Q: What surface does the binder cover? The target is a 4-fold beta flower domain-containing protein from a Chitinophagaceae bacterium: MYPIINQQQKVIAYFYHHMIIDNSLQQVMGIVLGDIVYGYHNKPVGKLLHGNFRNADGKLLGMIADEHLHLQPSTDEMKHYIVQGWQIVMQVKDHTAMWVKEVSQWHQESITEVLMNHFPIGLALAVD

The starting binder is a nanobody: EVQLVESGGGLVQAGGSLRLSCVASGIIDDIEPFAWYRQPPGNERDWVATIVEDIIDYADSVKGRFTVSRDNAKNTLYLQMNSLEPEDTATYYCWDPWNNIWGQGTLVTVSS

The two are predicted to dock like this:
């Protein structure tokens, strides 16, 4: 897995095979289809460009760190992530490409905060 | 660049069987997910089945009639369709979500 870091270089999430996994390593928060980022809402959140997560305005939401962690999910953890990732995939209706400029500004919210705004309460209870 | 090419569609009578193939080219991850979708005439594209490694899931409308399999040596995804019904008539697509690539589709027509 690769850490995702914020502006203060704090680890806020993990990136594993096109999945954005929460800091507790328990839930998939979003996925990347091609270079487009989706959460549990059917709207694109932004893009992953050159290791950087960006919103529609091109502002930074997070960065994939260069340092690879030796931390690998077990087979059961990986299957759990895949099932959650597919719940997001099944909600995606629009696969149209979009263009996002790359600017140096950071957005006020990080990628995890943006994705959490779309996280359904009912789904969290069902995973419980 | 990944490309997907479906084949095996055609005309079949109700109760019949078809096997669809989806051949992937390019660099493929060993856990790369693939899915079958179908678009009935005049309708939205519907999910049919998903395969990721040894995890396979089906839409309720096809469970017990359709079987997905994968030959990693040939980079080929299969959809075995049995006990076909007229409502299975659709263009069938395979999809690679990680690359966000769709095949061109293959038409299946089930006559009564």
């Amino acid at each position: 897995m690769y850490p995702i870091i914020n502006q203060q270089q704090k680890v806020i999430a993990y990136f594993y095979h096109h999945m954005i996994i929460d800091n507790s390593l328990q839930q998939v928060m979003g996925i990347v289809l091609g270079d487009i980022v989706y959460g549990y809402h059917n709207k694109p959140v932004g893009k992953l460009l050159h290791g950087n997560f960006r919103n529609a305005d091109g502002k930074l939401l997070g960065m994939i760190a260069d340092e690879h962690l030796h931390l690998q999910p077990s087979t059961d953890e990986m299957k759990h992530y895949i099932v959650q990732g597919w719940q997001i995939v099944m909600q995606v209706k629009d696969h149209t490409a979009m263009w996002v400029k790359e600017v140096s500004q950071w957005h006020q919210e990080s990628i995890t905060e943006v994705l959490m705004n779309h996280f359904p309460i009912g789904l969290a209870l069902a995973v419980d | 660049e990944v490309q997907l090419v479906e084949s095996g569609g055609g005309l079949v009578q109700a109760g019949g069987s078809l096997r669809l193939s989806c051949v992937a080219s390019g660099i493929i991850d060993d856990i790369e997910p693939f899915a079958w979708y179908r678009q009935p005439p005049g309708n939205e594209r519907d999910w049919v089945a998903t395969i990721v490694e040894d995890i396979i899931d089906y839409a309720d409308s096809v469970k017990g009639r359709f079987t997905v399999s994968r030959d990693n040596a040939k980079n080929t995804l299969y959809l075995q369709m049995n006990s076909l019904e007229p409502e299975d008539t659709a263009t069938y697509y395979c999809w690679d979500p990680w690359n966000n690539i769709w095949g061109q589709g293959t038409l299946v027509t089930v006559s009564s």

A: The site spans one face of a helix and the neighboring strands and loops. All structures and outcomes here are computed, with each effect judged at the modelled interface rather than measured. Residues are numbered sequentially along each chain, not by an antibody scheme. Each round is compared with the parent, the best design so far.

Q: The first round is N100Y, in the binder's CDR3. What does Asn100 touch, and how does predicted affinity change?

A: The starting design has no reliable placement on the target, so none of its residues has known contacts. Predicted affinity holds steady. Tyr100 lies against the target's Leu33 and His95, plausible partners for an aromatic ring, but the parent stays.

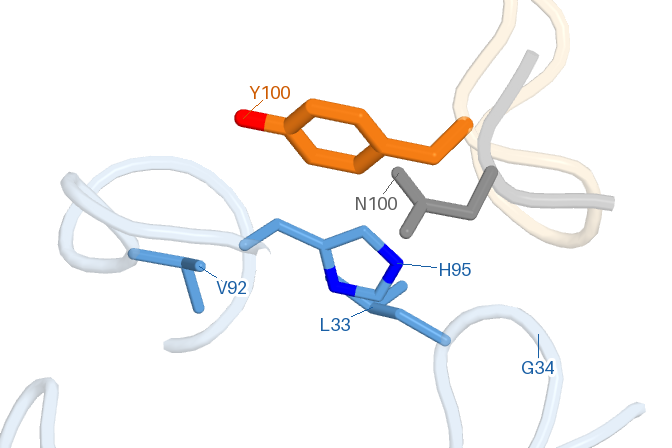
N100Y near the target's Leu33 and His95, with the old side chain gray, the new one orange and target residues blue. Here and below, any dashes link polar atoms that lie close in one sampled model; only those that persist from model to model count as bonds in the text.

Q: P33Y replaces a proline in CDR1. Is this variant predicted to be at least as good as the parent?

A: Yes, it roughly matches it. The extra aromatic surface leaves the binding position uncertain, and the substitution is not kept.

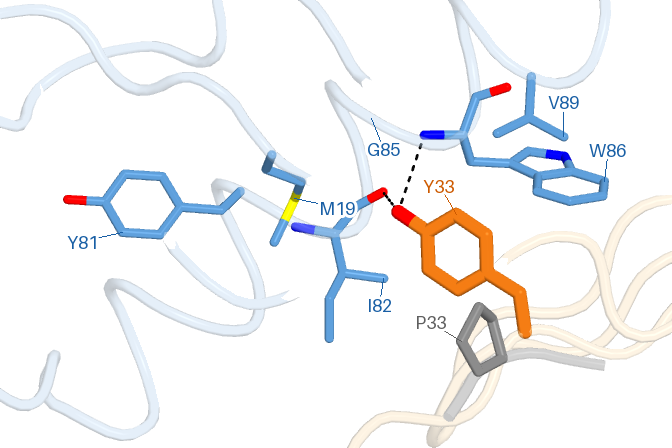
P33Y with the target's Ile82, Gly85, Trp86 and Val89.

Q: T50I/V52N/W98I alters two CDR2 residues and a CDR3 tryptophan. Is it expected to enhance or reduce affinity?

A: It is expected to reduce it. Losing a large ring could cost packing surface, but with three substitutions and no dependable pose, the cause is open.

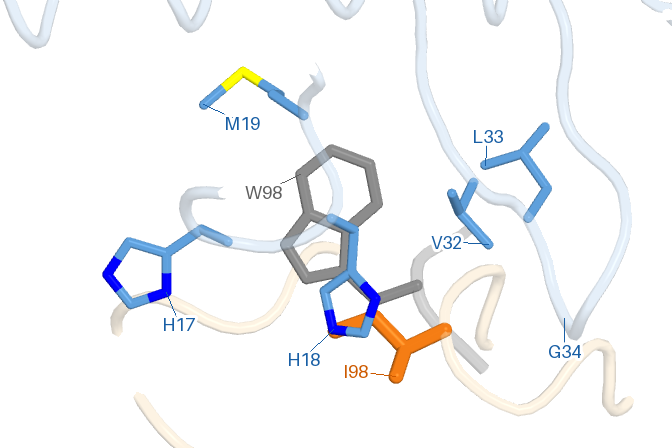
W98I with the target's His17, His18, Leu33 and Gly34.

Q: What does A35G/N99D, in CDR1 and CDR3, do to predicted binding?

A: It weakens it. Glycine loosens the backbone and aspartate adds a negative charge, but there are no trustworthy contacts to implicate either.

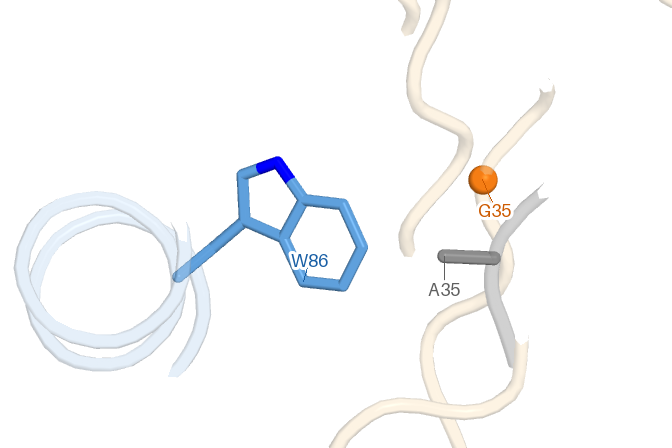
A35G beside the target's Trp86.

Q: How does predicted affinity respond to I31T/W98Y, also in CDR1 and CDR3?

A: It stays about level, so the parent remains. The binder's Thr31 grazes the target's His17 and Met78. Tyr98 rests against His17 and His18 and hydrogen-bonds to the backbone of His17, while its own backbone bonds to His18 and to the backbone of Gly34. An aromatic ring seems to fit beside these histidines, though the pair of substitutions brings no net gain.

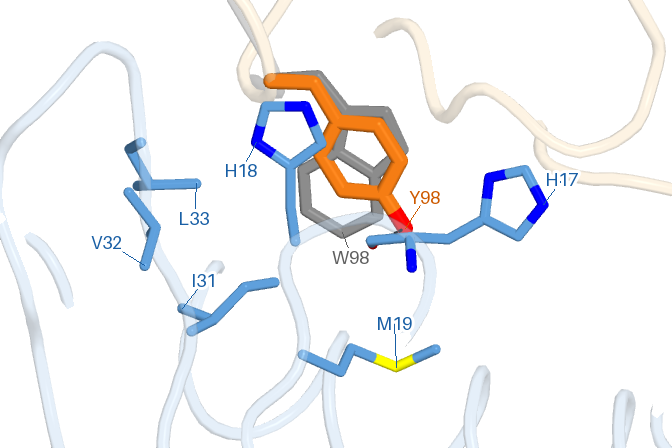
W98Y with the target's His17, His18, Ile31 and Leu33.

Q: I55D/N99R puts an acid in CDR2 and a base in CDR3. Does it reach the parent's predicted affinity?

A: No, it falls short. Charged groups are costly to bury without partners, but the pose is too uncertain to show whether that happens here.

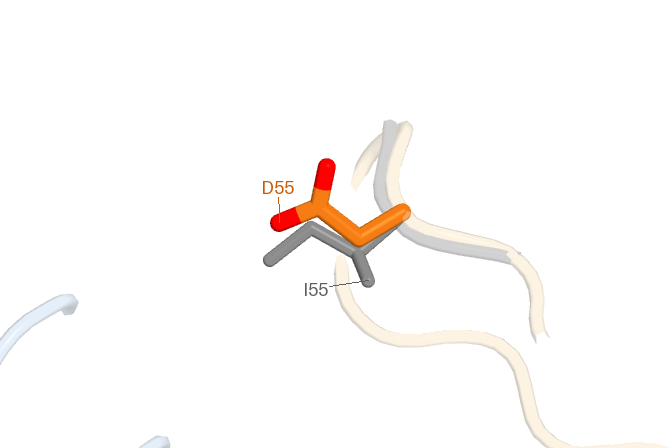
I55D, with the old binder laid onto the new pose and no target residue near enough to draw.

Q: F34L/I55D/N99F touches all three CDRs. Should affinity be enhanced or reduced?

A: Reduced, by prediction. Asp55 appears in this variant and the previous one, but each also replaces Asn99, so their effects cannot be separated.

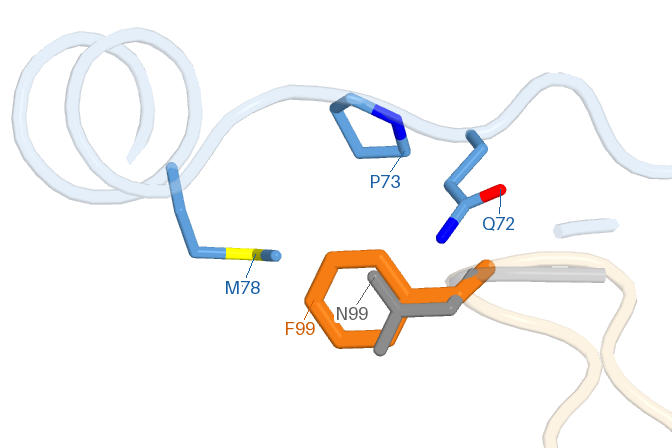
N99F near the target's Gln72, Pro73 and Met78, with the old binder laid onto the new pose.

Q: What does W98H/N100Y, both in CDR3, do to modelled binding?

A: It weakens binding, and no clear pose emerges. Since N100Y alone is neutral, suspicion falls on His98, which is smaller and more polar than tryptophan.

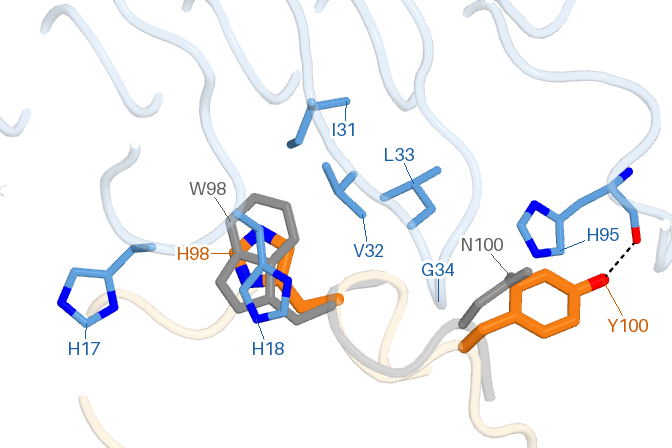
W98H/N100Y with the target's His17, His18, Leu33 and His95.

Q: Describe the change in predicted affinity from N100L alone.

A: It falls, and the placement stays unresolved. Tyrosine is tolerated here and leucine is not, which suggests that this position needs something other than plain hydrophobic bulk, perhaps a flat ring or a polar group.

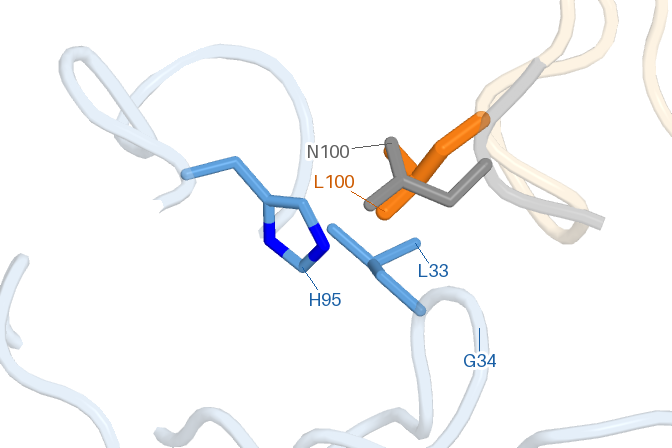
N100L with the target's Leu33, Gly34 and His95.

Q: I31F/D54Y/W98F places a different aromatic residue in each CDR. Is it expected to clear the parent's bar?

A: No, it comes in below. Extra rings do not settle the nanobody onto the target, and no single substitution can be blamed.

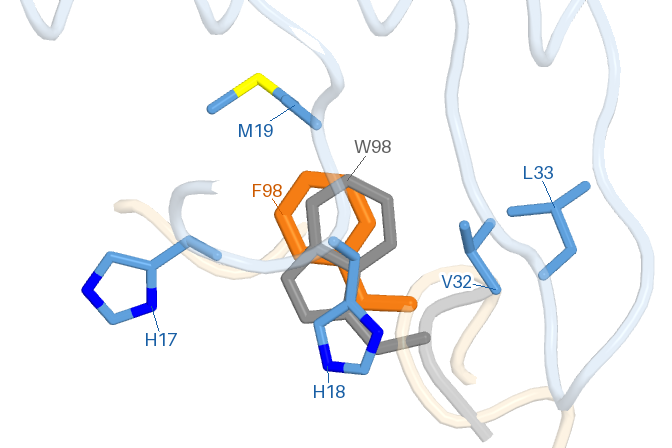
W98F with the target's His17, His18 and Leu33.

Q: Is N99Y, in CDR3, expected to be enhancing or reducing?

A: Reducing. Acidic, basic and aromatic replacements for Asn99 have now all appeared in poorer variants, though only this one stands alone. Asparagine may support the loop's shape, but no contacts explain the result.

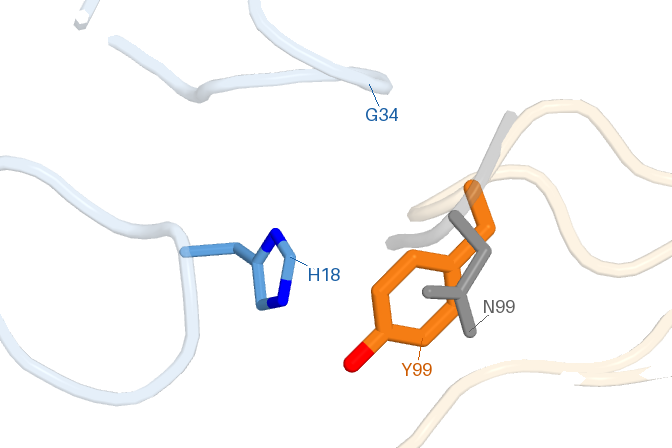
N99Y beside the target's His18 and Gly34.

Q: What does D29T/D54S/I55D do to predicted binding?

A: It weakens it. Aspartates leave CDR1 and CDR2 while another enters CDR2. Where the charges sit may matter, but without a firm pose that is a guess.

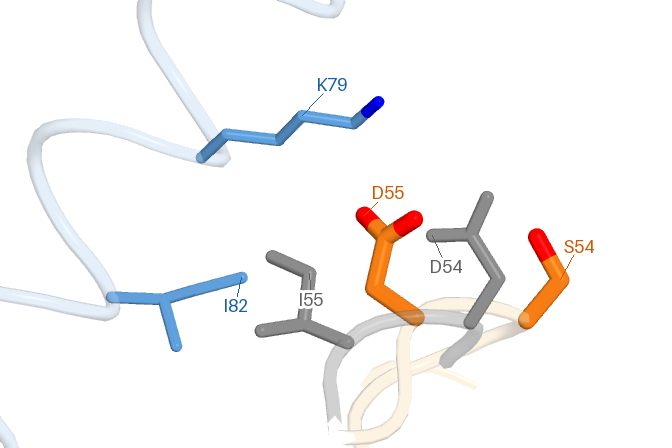
D54S/I55D with the target's Lys79 and Ile82.

Q: And how does predicted affinity move with just D54N?

A: It drops, again with no credible pose. Asparagine keeps roughly the shape of aspartate while removing its charge, so the negative charge at this CDR2 position is probably useful.

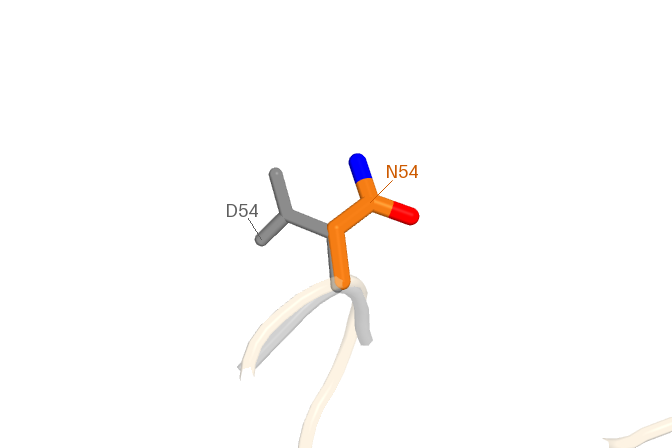
D54N, with the old binder laid onto the new pose and no target residue in drawing range.

Q: E53Y replaces the neighboring CDR2 glutamate, whose contacts are likewise unknown. Is it predicted to match the parent?

A: Yes, and it surpasses it by a wide margin, becoming the new parent. The nanobody now has a defined position, with Tyr53 against the target's Thr75, Met78 and Lys79. The ring probably covers the methionine and the hydrocarbon stem of the lysine better than a short, charged side chain can.

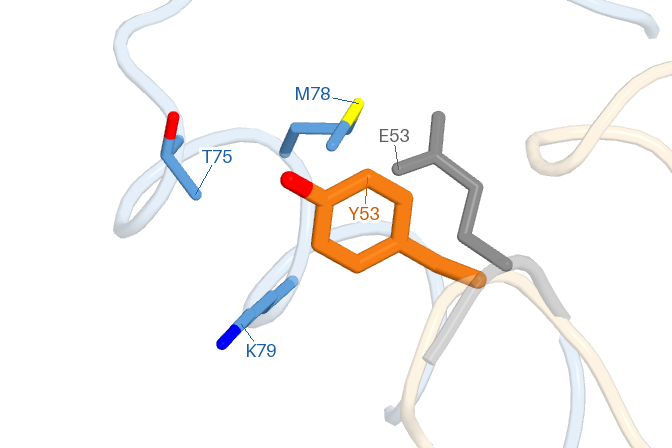
E53Y with the target's Thr75, Met78 and Lys79.

Q: Next is I55W/P97A. In this parent, Ile55 in CDR2 touches the target's Lys79, and Pro97 in CDR3 touches its Trp86. Is the expected effect enhancing or reducing?

A: Enhancing, and both substitutions carry forward. Trp55 reaches along the target helix to Val83 and Trp86. Ala97 only brushes Leu33, Gly34 and Trp86, while the binder's Pro33 gains contact with Trp86. A broad indole on this hydrophobic face is a plausible source of the gain, although alanine may also help by making room.

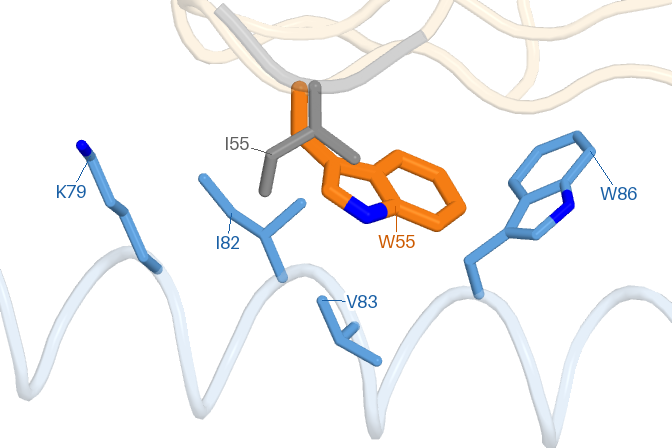
I55W with the target's Lys79, Ile82, Val83 and Trp86.

Q: V52A/Y53E/W55L is all in CDR2. Val52 contacts the target's Ile82, Tyr53 its Met78 and Lys79, and Trp55 its Val83 and Trp86. What happens to predicted binding?

A: It weakens sharply, so the parent stays. Ala52 scarcely reaches Ile82, Glu53 sits against Met78 and Ile82, and Leu55 meets Ile82 and Trp86. The binder's Asp29 gains a hydrogen bond to the target's His17, and its Asp54 meets Lys79, but these do not compensate. Removing both rings probably leaves the helix poorly covered.

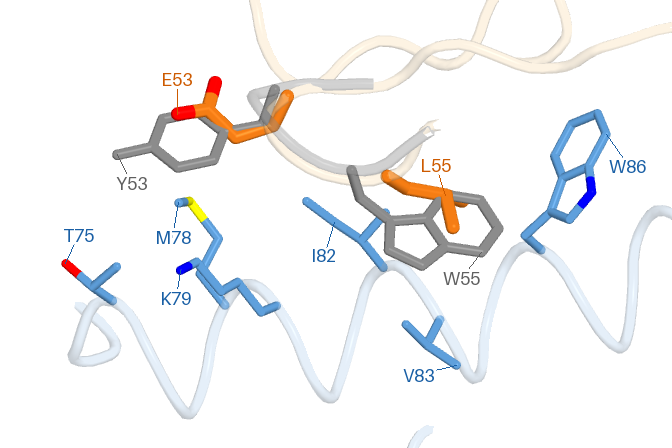
Y53E/W55L with the target's Met78, Lys79, Ile82, Val83 and Trp86.

Q: Consider I31F/Y53E/A97P. The binder's Ile31 lies against the target's His17, Met78 and Ile82, Tyr53 covers Met78 and Lys79, and Ala97 skims Leu33, Gly34 and Trp86. How does predicted affinity change?

A: It falls steeply, and the variant is dropped. Phe31 keeps the same partners, while Glu53 holds no lasting contact. Pro97 returns to Trp86, the binder's Pro33 loses that contact, and its Trp95 meets the target's His95. Y53E is common to both large losses and reverses a large gain made on its own, so it is the likeliest cause.

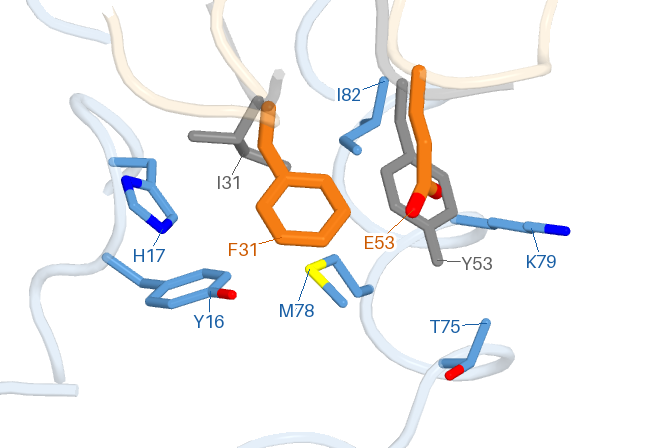
I31F/Y53E with the target's His17, Met78, Lys79 and Ile82.

Q: Now P33Y/V52A/N100Y. The binder's Pro33 touches the target's Trp86, Val52 its Ile82, and Asn100 its Leu33. Is this predicted to be at least as good as the parent?

A: Yes, it is better, and all three are kept. Tyr33 lies along the target's Ile82, Gly85, Trp86 and Val89, hydrogen-bonding to the backbones of Ile82 and Trp86. Glycine's lack of a side chain probably leaves room for the ring. Ala52 has only slight contact with Ile82, and Tyr100 spans Leu33 and His95.

Elsewhere, the binder's Asp29 bonds to His17, Trp47 reaches Trp86, and Trp55 adds Ile82. Its Ala35 loses Trp86, Trp95 loses Leu33, and Trp98 loses a hydrogen bond to the His17 backbone. Each new tyrosine is neutral alone in the starting design, so they may help only once CDR2 is anchored, or together with Ala52.

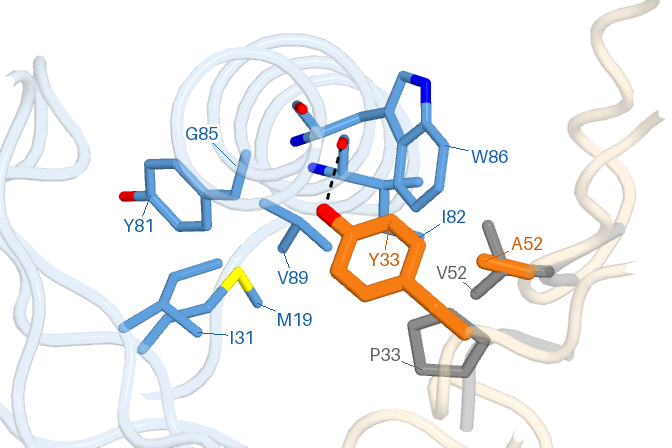
P33Y/V52A with the target's Ile82, Gly85, Trp86 and Val89.

Q: Which design is best overall?

A: The one carrying P33Y/V52A/E53Y/I55W/P97A/N100Y. It has a confidently modelled interface and is predicted to bind far better than the start: EVQLVESGGGLVQAGGSLRLSCVASGIIDDIEYFAWYRQPPGNERDWVATIAYDWIDYADSVKGRFTVSRDNAKNTLYLQMNSLEPEDTATYYCWDAWNYIWGQGTLVTVSS

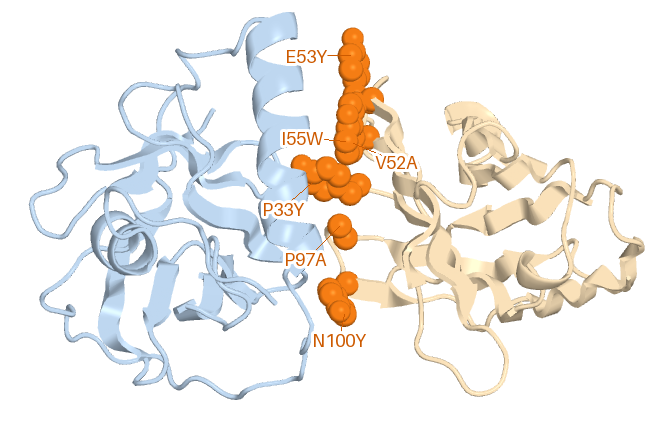
The final complex, with the target pale blue, the binder pale orange and side chains that differ from the start as orange spheres.

Q: What does this target want from a binder?

A: The predictions favor aromatic side chains along its helix. The clearest case is the binder's Tyr53, over Met78 and Lys79. Tyr33 and Trp55 cover the stretch around Ile82 and Trp86, while Trp47, Thr50 and Trp95 also gather on Trp86. Alanines at 52 and 97 accompany gains, though neither is tested alone.

Beside the helix, the favored design keeps a hydrophobic Ile31 against the target's Tyr16, His17 and Ile82. Trp98 rests on the target's His17, His18 and Ile31 and pairs backbones with Gly34, and Tyr100 covers Leu33 and His95. Acids suit positions with specific partners: Asp54 forms a salt bridge with Lys79, and Asp29 hydrogen-bonds to His17.

The predictions argue against glutamate at binder position 53, neutralizing Asp54, leucine at 100 and tyrosine at 99. On evidence from combined substitutions only, they also discourage other replacements for Asn99, aspartate at 55, and isoleucine, histidine or phenylalanine at 98.